The target is a PIN domain nuclease from Candidatus Roizmanbacteria, possibly one domain of a larger protein. The site spans several helices and neighbouring loops, mixing hydrophobic and charged side chains. The binder is an antibody Fv. All structures and binding changes here are computed, not measured in a lab.

Target: MINILLDTSAFIWTISNPDRLSKKAKEVYLDEDNACFLSVVSTWEMIVKFNFGKLPLPEQPEKIITSQVAQHSIQIISLEMNDILQLSKLHNIKSHKDPFDRMLACQSLARKMPILTPDPWIKAYEVKTIW

Starting design: VH: QVQLQQSGPGLVKPSGTLSLTCAVSGAYLRYLDIYSWVRQSPGRGLEWIGGILGSGSAKYSPSLKSRVTMSVDQPKNQFSLHLTSVTAADTAVYYCARDTLLHQYWGQGTLVTVSS VL: DIQLTQSPSSLSVSVGDRVTITCRASQAINNLLAWYQQKPGKAPKLLLYAASNLQSGVPSRFSGSGSGTDFTLTISSLQPEDFATYYCQHSGKVRFFGGGTKVEIK

Numbering runs sequentially along each chain, without an antibody scheme. Binder residues are marked heavy or light; all others are the target's. Each design is compared with the template, the best design so far.

Problem. Heavy Tyr31 in CDR-H1 rests against Ser9, Trp13, Pro118 and Asp119, while the heavy Gly56 backbone in CDR-H2 hydrogen-bonds to Arg20. Would you keep or drop heavy Tyr31→Ser + heavy Gly56→Arg?

Solution. Drop it; predicted binding suffers badly, and no reliable pose emerges. Losing the ring or bringing a positive charge near Arg20 could be responsible.

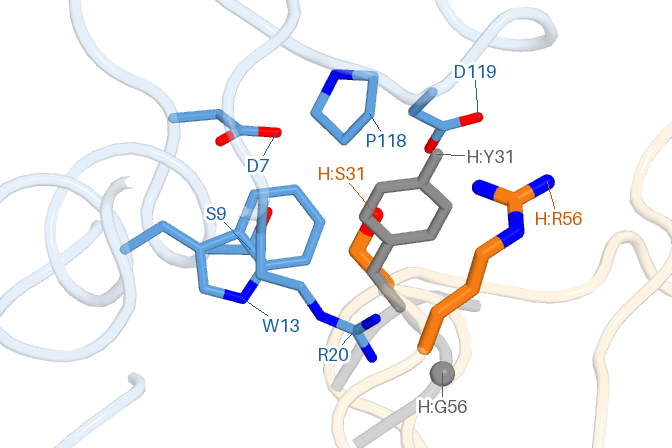
Heavy Tyr31→Ser + heavy Gly56→Arg near Trp13, Arg20 and Pro118, with old side chains gray, new ones orange and target residues blue. Dashes in these pictures mark polar contacts in a single prediction; the text follows the consensus of the predictions, so the two can differ.

Problem. Heavy Ser55 in CDR-H2 touches Trp13 and bonds to Arg20 through its backbone; the heavy Thr100 backbone in CDR-H3 bonds to Lys54. True or false: heavy Ser55→Gly + heavy Thr100→Val binds about as well as the template?

Solution. False; it is predicted to bind far worse, with its placement uncertain. Glycine may give up the Trp13 contact and loosen the loop, though valine could also contribute.

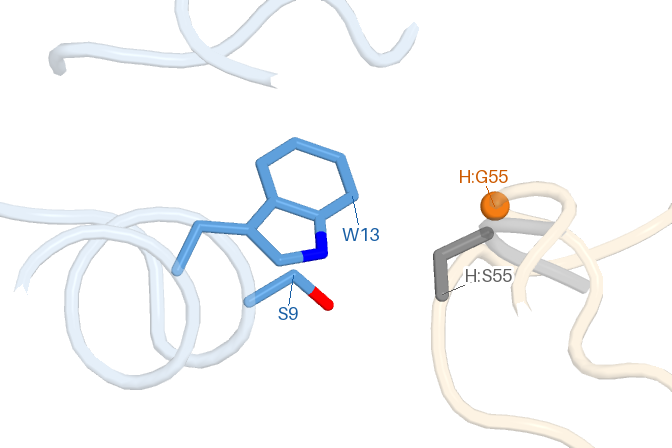
Heavy Ser55→Gly, overlaid on the template's pose, beside Ser9 and Trp13.

Problem. Heavy Gly26 grazes Ser95, and heavy Tyr31 lies against Ser9, Trp13, Pro118 and Asp119. Is heavy Gly26→Ser + heavy Tyr31→Trp bad news for binding?

Solution. Yes, predicted binding falls sharply, leaving no trustworthy pose. Tryptophan may be too bulky here, or CDR-H1 may need its glycine's flexibility.

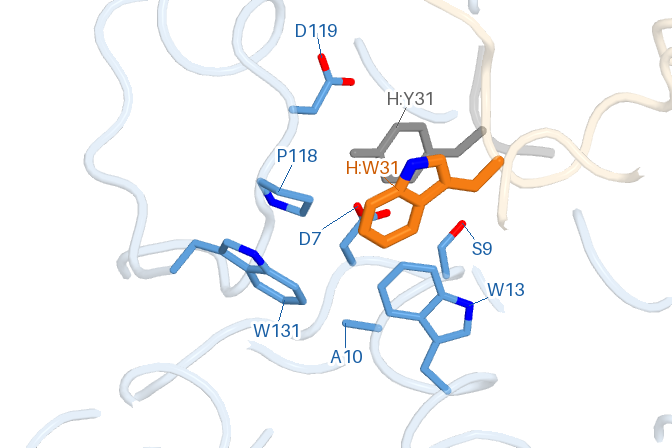
Heavy Tyr31→Trp near Ser9, Trp13, Pro118 and Asp119.

Problem. Heavy Ser55 touches Trp13, while heavy Lys59, also in CDR-H2, has no lasting target contact. Would heavy Ser55→Met + heavy Lys59→Glu bind more weakly or more strongly?

Solution. More strongly, by prediction, and it becomes the template. Heavy Met55 reaches Ser9 and Ile12 as well as Trp13, keeping the backbone bond to Arg20. Covering this largely hydrophobic patch probably helps, although heavy Glu59, still without steady contact, could act indirectly.

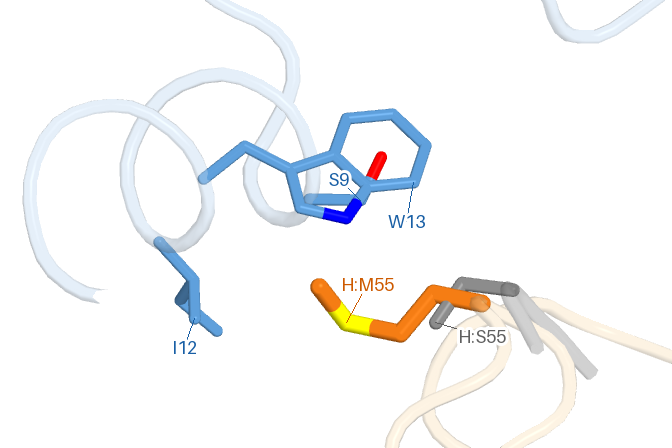
Heavy Ser55→Met beside Ser9, Ile12 and Trp13.

Problem. In CDR-H1, heavy Tyr28 leans on Trp121, and heavy Ile34 on Lys54 and Pro56. Is heavy Tyr28→Asn + heavy Ile34→Val worth pursuing?

Solution. No, it is expected to bind much worse. Heavy Asn28 still touches Trp121 and bonds to the Ser95 backbone, but heavy Val34 only brushes its partners. Both side chains shrink, probably sacrificing useful packing.

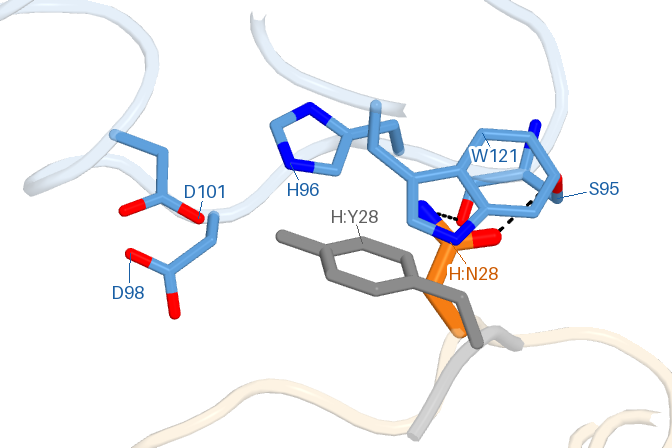
Heavy Tyr28→Asn near Ser95, His96 and Trp121.

Problem. Heavy Leu53 in CDR-H2 meets Leu55, and heavy Asp99 in CDR-H3 forms a salt bridge with Lys54. Gain, loss or no change from heavy Leu53→Met + heavy Asp99→Asn?

Solution. A large predicted loss. One replacement reshapes a hydrophobic contact and the other removes a charge, but without a dependable pose the cause stays unclear.

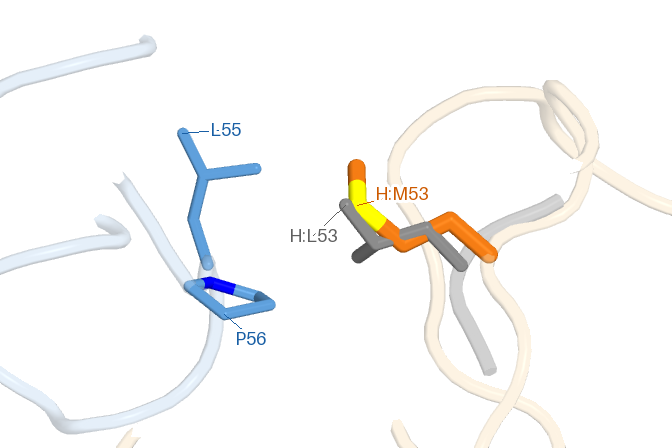
Heavy Leu53→Met beside Leu55 and Pro56.

Problem. Heavy Met55 covers Ser9, Ile12 and Trp13; heavy Leu101 in CDR-H3 nestles among Val48, Lys49, Phe52 and Phe100. Would you keep or drop heavy Met55→Ile + heavy Leu101→Glu?

Solution. Drop it; modelled binding is far weaker, and the pose is unresolved. Burying a charge among mostly hydrophobic residues is a likely cost, though the branched isoleucine may also fit poorly.

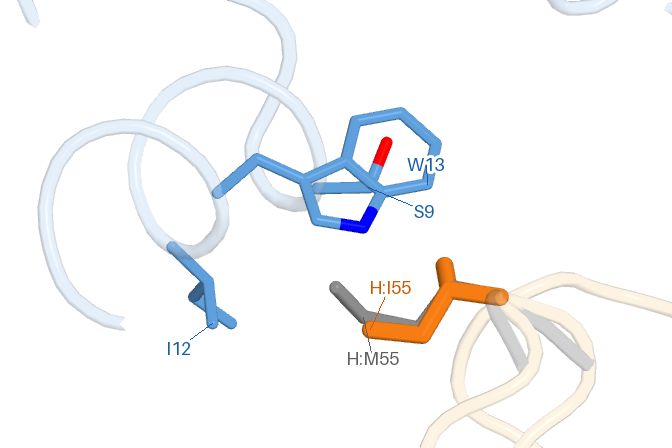
Heavy Met55→Ile, overlaid on the template's pose, near Ser9, Ile12 and Trp13.

Problem. Heavy Tyr31 and heavy Met55 both contact Ser9 and Trp13. True or false: heavy Tyr31→Asp + heavy Met55→Val binds about as well as the template?

Solution. False; predicted binding is much poorer. Heavy Asp31 hydrogen-bonds to Ser9 but loses Trp13 and Pro118, and it sits near Asp7 and Asp119, which probably repel it. Heavy Val55 falls short of Ile12.

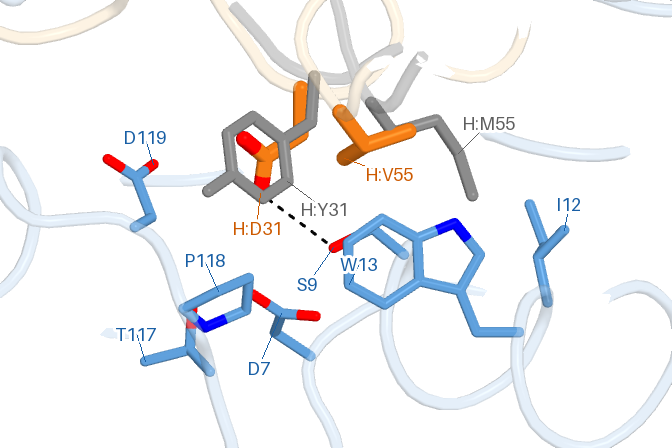
Heavy Tyr31→Asp + heavy Met55→Val near Asp7, Ser9, Trp13 and Asp119.

Problem. Heavy Tyr31 touches Ser9, Trp13, Pro118 and Asp119, and heavy Asp99 pairs with Lys54. Is heavy Tyr31→Phe + heavy Asp99→Glu bad news for binding?

Solution. No, good news: predicted binding rises, making this the template. Heavy Phe31 retains all four partners, suggesting the hydroxyl is dispensable. Heavy Glu99 has no steady contact, so the salt bridge appears inessential, and the backbone bond to Lys54 passes from heavy Thr100 to heavy Leu101. These contacts do not clearly explain the gain.

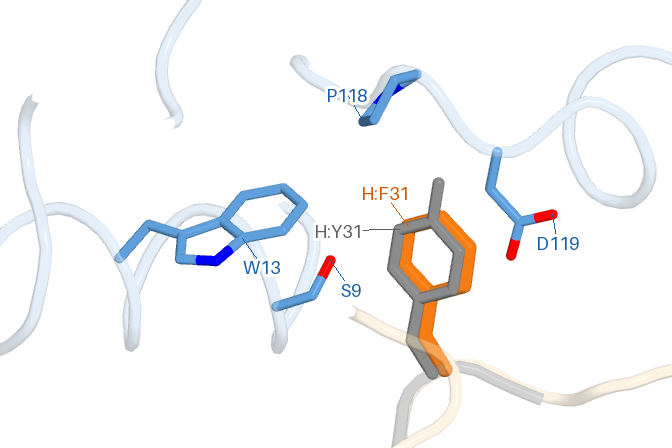
Heavy Tyr31→Phe beside Ser9, Trp13, Pro118 and Asp119.

Problem. Heavy Phe31 now occupies that four-residue patch, and heavy Leu53 touches Leu55. Would heavy Phe31→Thr + heavy Leu53→Phe bind more weakly or more strongly?

Solution. Much more weakly, the prediction says. Heavy Phe53 adds Pro56, but heavy Thr31 makes only a hydrogen bond to Ser9. Heavy Leu32 gains Ile12 while losing Glu45 and Lys49, and heavy Asp33 loses its salt bridge to Lys49, suggesting that CDR-H1 sits less well.

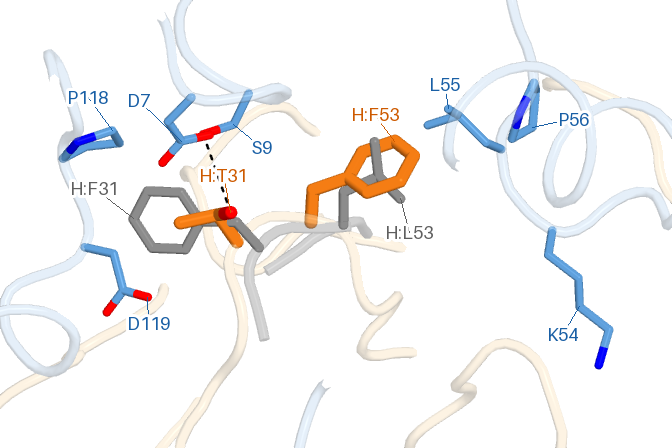
Heavy Phe31→Thr + heavy Leu53→Phe near Ser9, Leu55 and Pro56.

Problem. Heavy Phe31 and heavy Met55 share Ser9 and Trp13 as partners. Is heavy Phe31→Gly + heavy Met55→Val worth pursuing?

Solution. No, it is predicted to bind worse. Heavy Gly31 offers only a backbone bond to Ser9. Heavy Val55 reaches Ile12 this time and adds a backbone bond to Trp13, while heavy Tyr28 trades His96 for Asp119 and Pro120. This repacking may partly offset the missing ring.

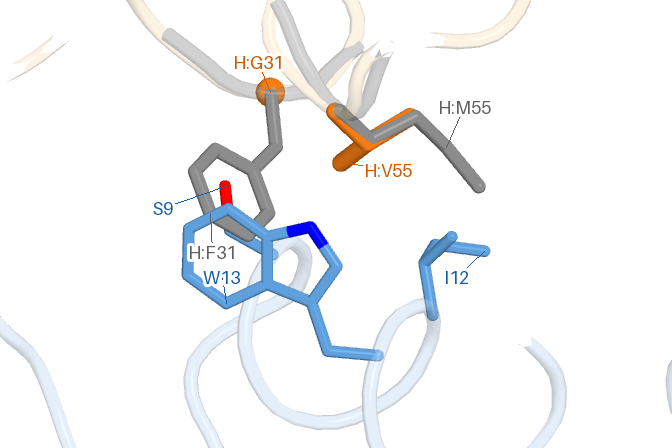
Heavy Phe31→Gly + heavy Met55→Val near Ser9, Ile12 and Trp13, with the template overlaid on the new pose.

Problem. Next to heavy Phe31 and its Trp13 patch, heavy Leu32 contacts Thr8 and Glu45 and bonds to Lys49 through its backbone. Gain, loss or no change from heavy Phe31→Ile + heavy Leu32→Met?

Solution. A steep predicted loss. Heavy Met32 adds Ser9, Ile12 and Leu55, but heavy Ile31 misses Trp13 and Pro118, and heavy Asp33 approaches the like-charged Asp98. Hydrophobicity alone seems a poor substitute for the flat ring.

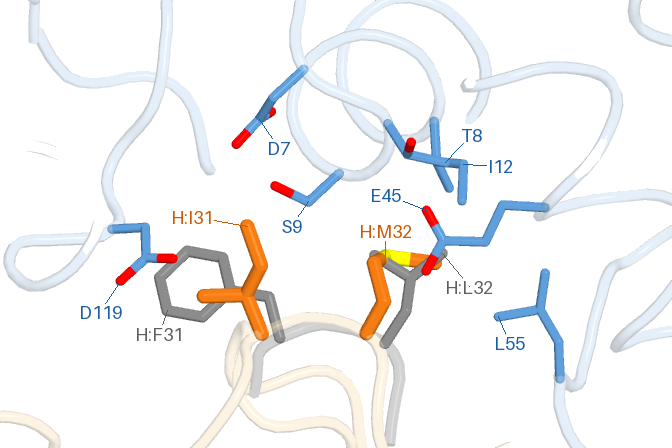
Heavy Phe31→Ile + heavy Leu32→Met near Ser9, Ile12, Leu55 and Asp119.

Problem. Heavy Arg30 in CDR-H1 forms salt bridges with Glu45, Asp98 and Asp101, and heavy Leu32 lies against Thr8 and Glu45. Would you keep or drop heavy Arg30→Tyr + heavy Leu32→Ile?

Solution. Drop it; expected binding plunges, with no credible pose. The acidic cluster probably misses its positive partner, though isoleucine's branching could also disturb the loop.

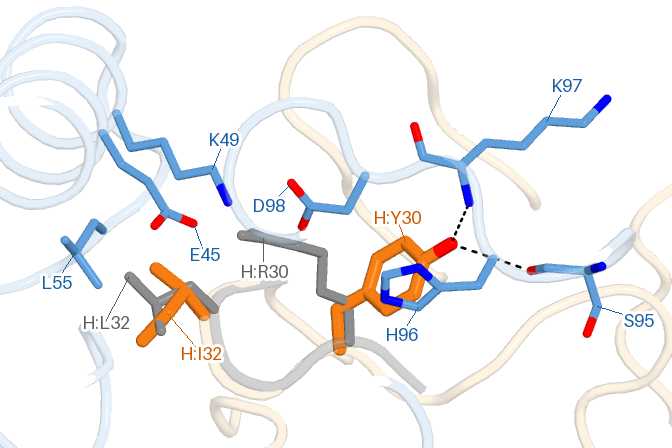
Heavy Arg30→Tyr + heavy Leu32→Ile near Glu45, Lys49 and Asp98.

Problem. Heavy Tyr28 contacts Ser95, His96 and Trp121 and hydrogen-bonds to His96 and Asp101; heavy Leu102 in CDR-H3 skims Lys54. True or false: heavy Tyr28→Ser + heavy Leu102→Arg binds about as well as the template?

Solution. False; computed binding is far weaker. Heavy Ser28 keeps Trp121 and bonds backbone to backbone with Ser95, but seems too short for His96 and Asp101. Heavy Arg102 finds no stable partner, and light Lys93 loses Pro56.

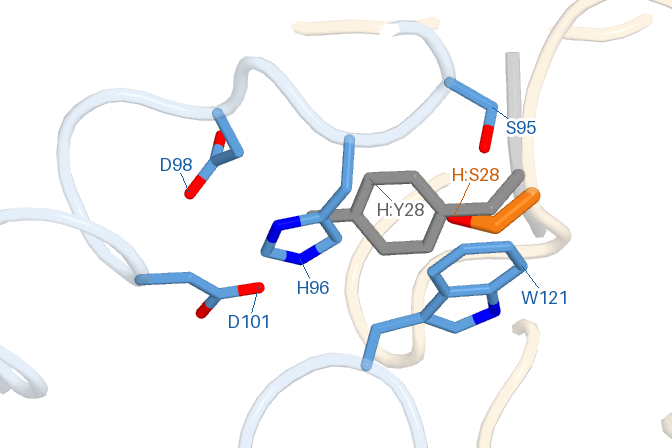
Heavy Tyr28→Ser near Ser95, His96, Asp101 and Trp121.

Problem. Heavy Tyr28 bonds to His96 and Asp101, while light Ser91 in CDR-L3 just reaches Gly53. Is heavy Tyr28→Val + light Ser91→Arg bad news for binding?

Solution. Yes, predicted binding drops heavily, and no convincing pose remains. Valine lacks both ring and hydroxyl, and arginine may crowd the Gly53 loop.

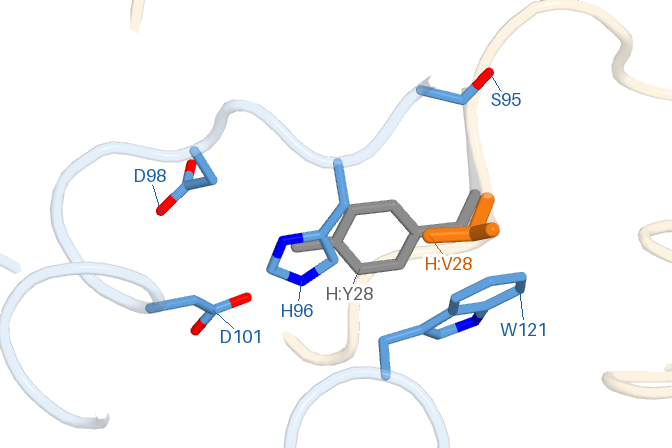
Heavy Tyr28→Val, overlaid on the template's pose, near His96, Asp101 and Trp121.

The best design carries heavy Tyr31→Phe + heavy Ser55→Met + heavy Lys59→Glu + heavy Asp99→Glu. Its interface is confidently modelled, and it is predicted to bind far better than the start.

Final design: VH: QVQLQQSGPGLVKPSGTLSLTCAVSGAYLRFLDIYSWVRQSPGRGLEWIGGILGMGSAEYSPSLKSRVTMSVDQPKNQFSLHLTSVTAADTAVYYCARETLLHQYWGQGTLVTVSS VL: DIQLTQSPSSLSVSVGDRVTITCRASQAINNLLAWYQQKPGKAPKLLLYAASNLQSGVPSRFSGSGSGTDFTLTISSLQPEDFATYYCQHSGKVRFFGGGTKVEIK

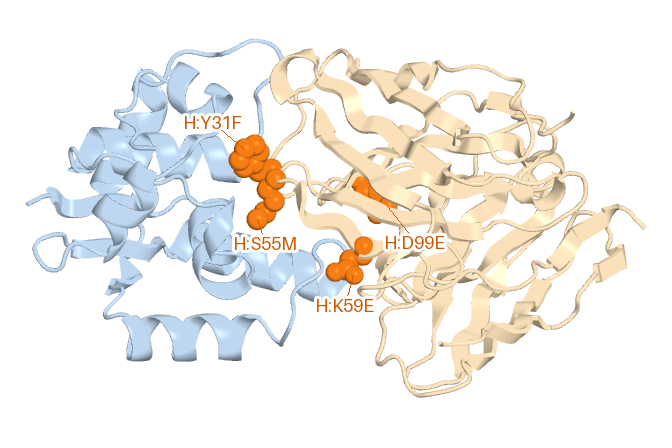
The final complex, with the target pale blue, the binder pale orange and side chains that differ from the start as orange spheres.

Replacements always came in pairs, so individual preferences are inferences. The predictions favor an interface led by CDR-H1: heavy Tyr28 reaching His96, Asp101 and Trp121, positive heavy Arg30 in the acidic cluster, a single aromatic ring at heavy 31 against Trp13 and Pro118, and heavy Leu32 and heavy Asp33 holding Lys49. They also favor hydrophobic cover, with flexible heavy Met55 on Ile12 and Trp13, heavy Leu53 on Leu55, heavy Ile34 on Pro56 and heavy Leu101 among Val48, Phe52 and Phe100. Light Tyr49 and light Ala50 support this by flanking Phe52. The predictions argue against shrinking heavy 28, removing the charge at heavy 30, putting small, branched, acidic or oversized residues at heavy 31, and burying a charge at heavy 101.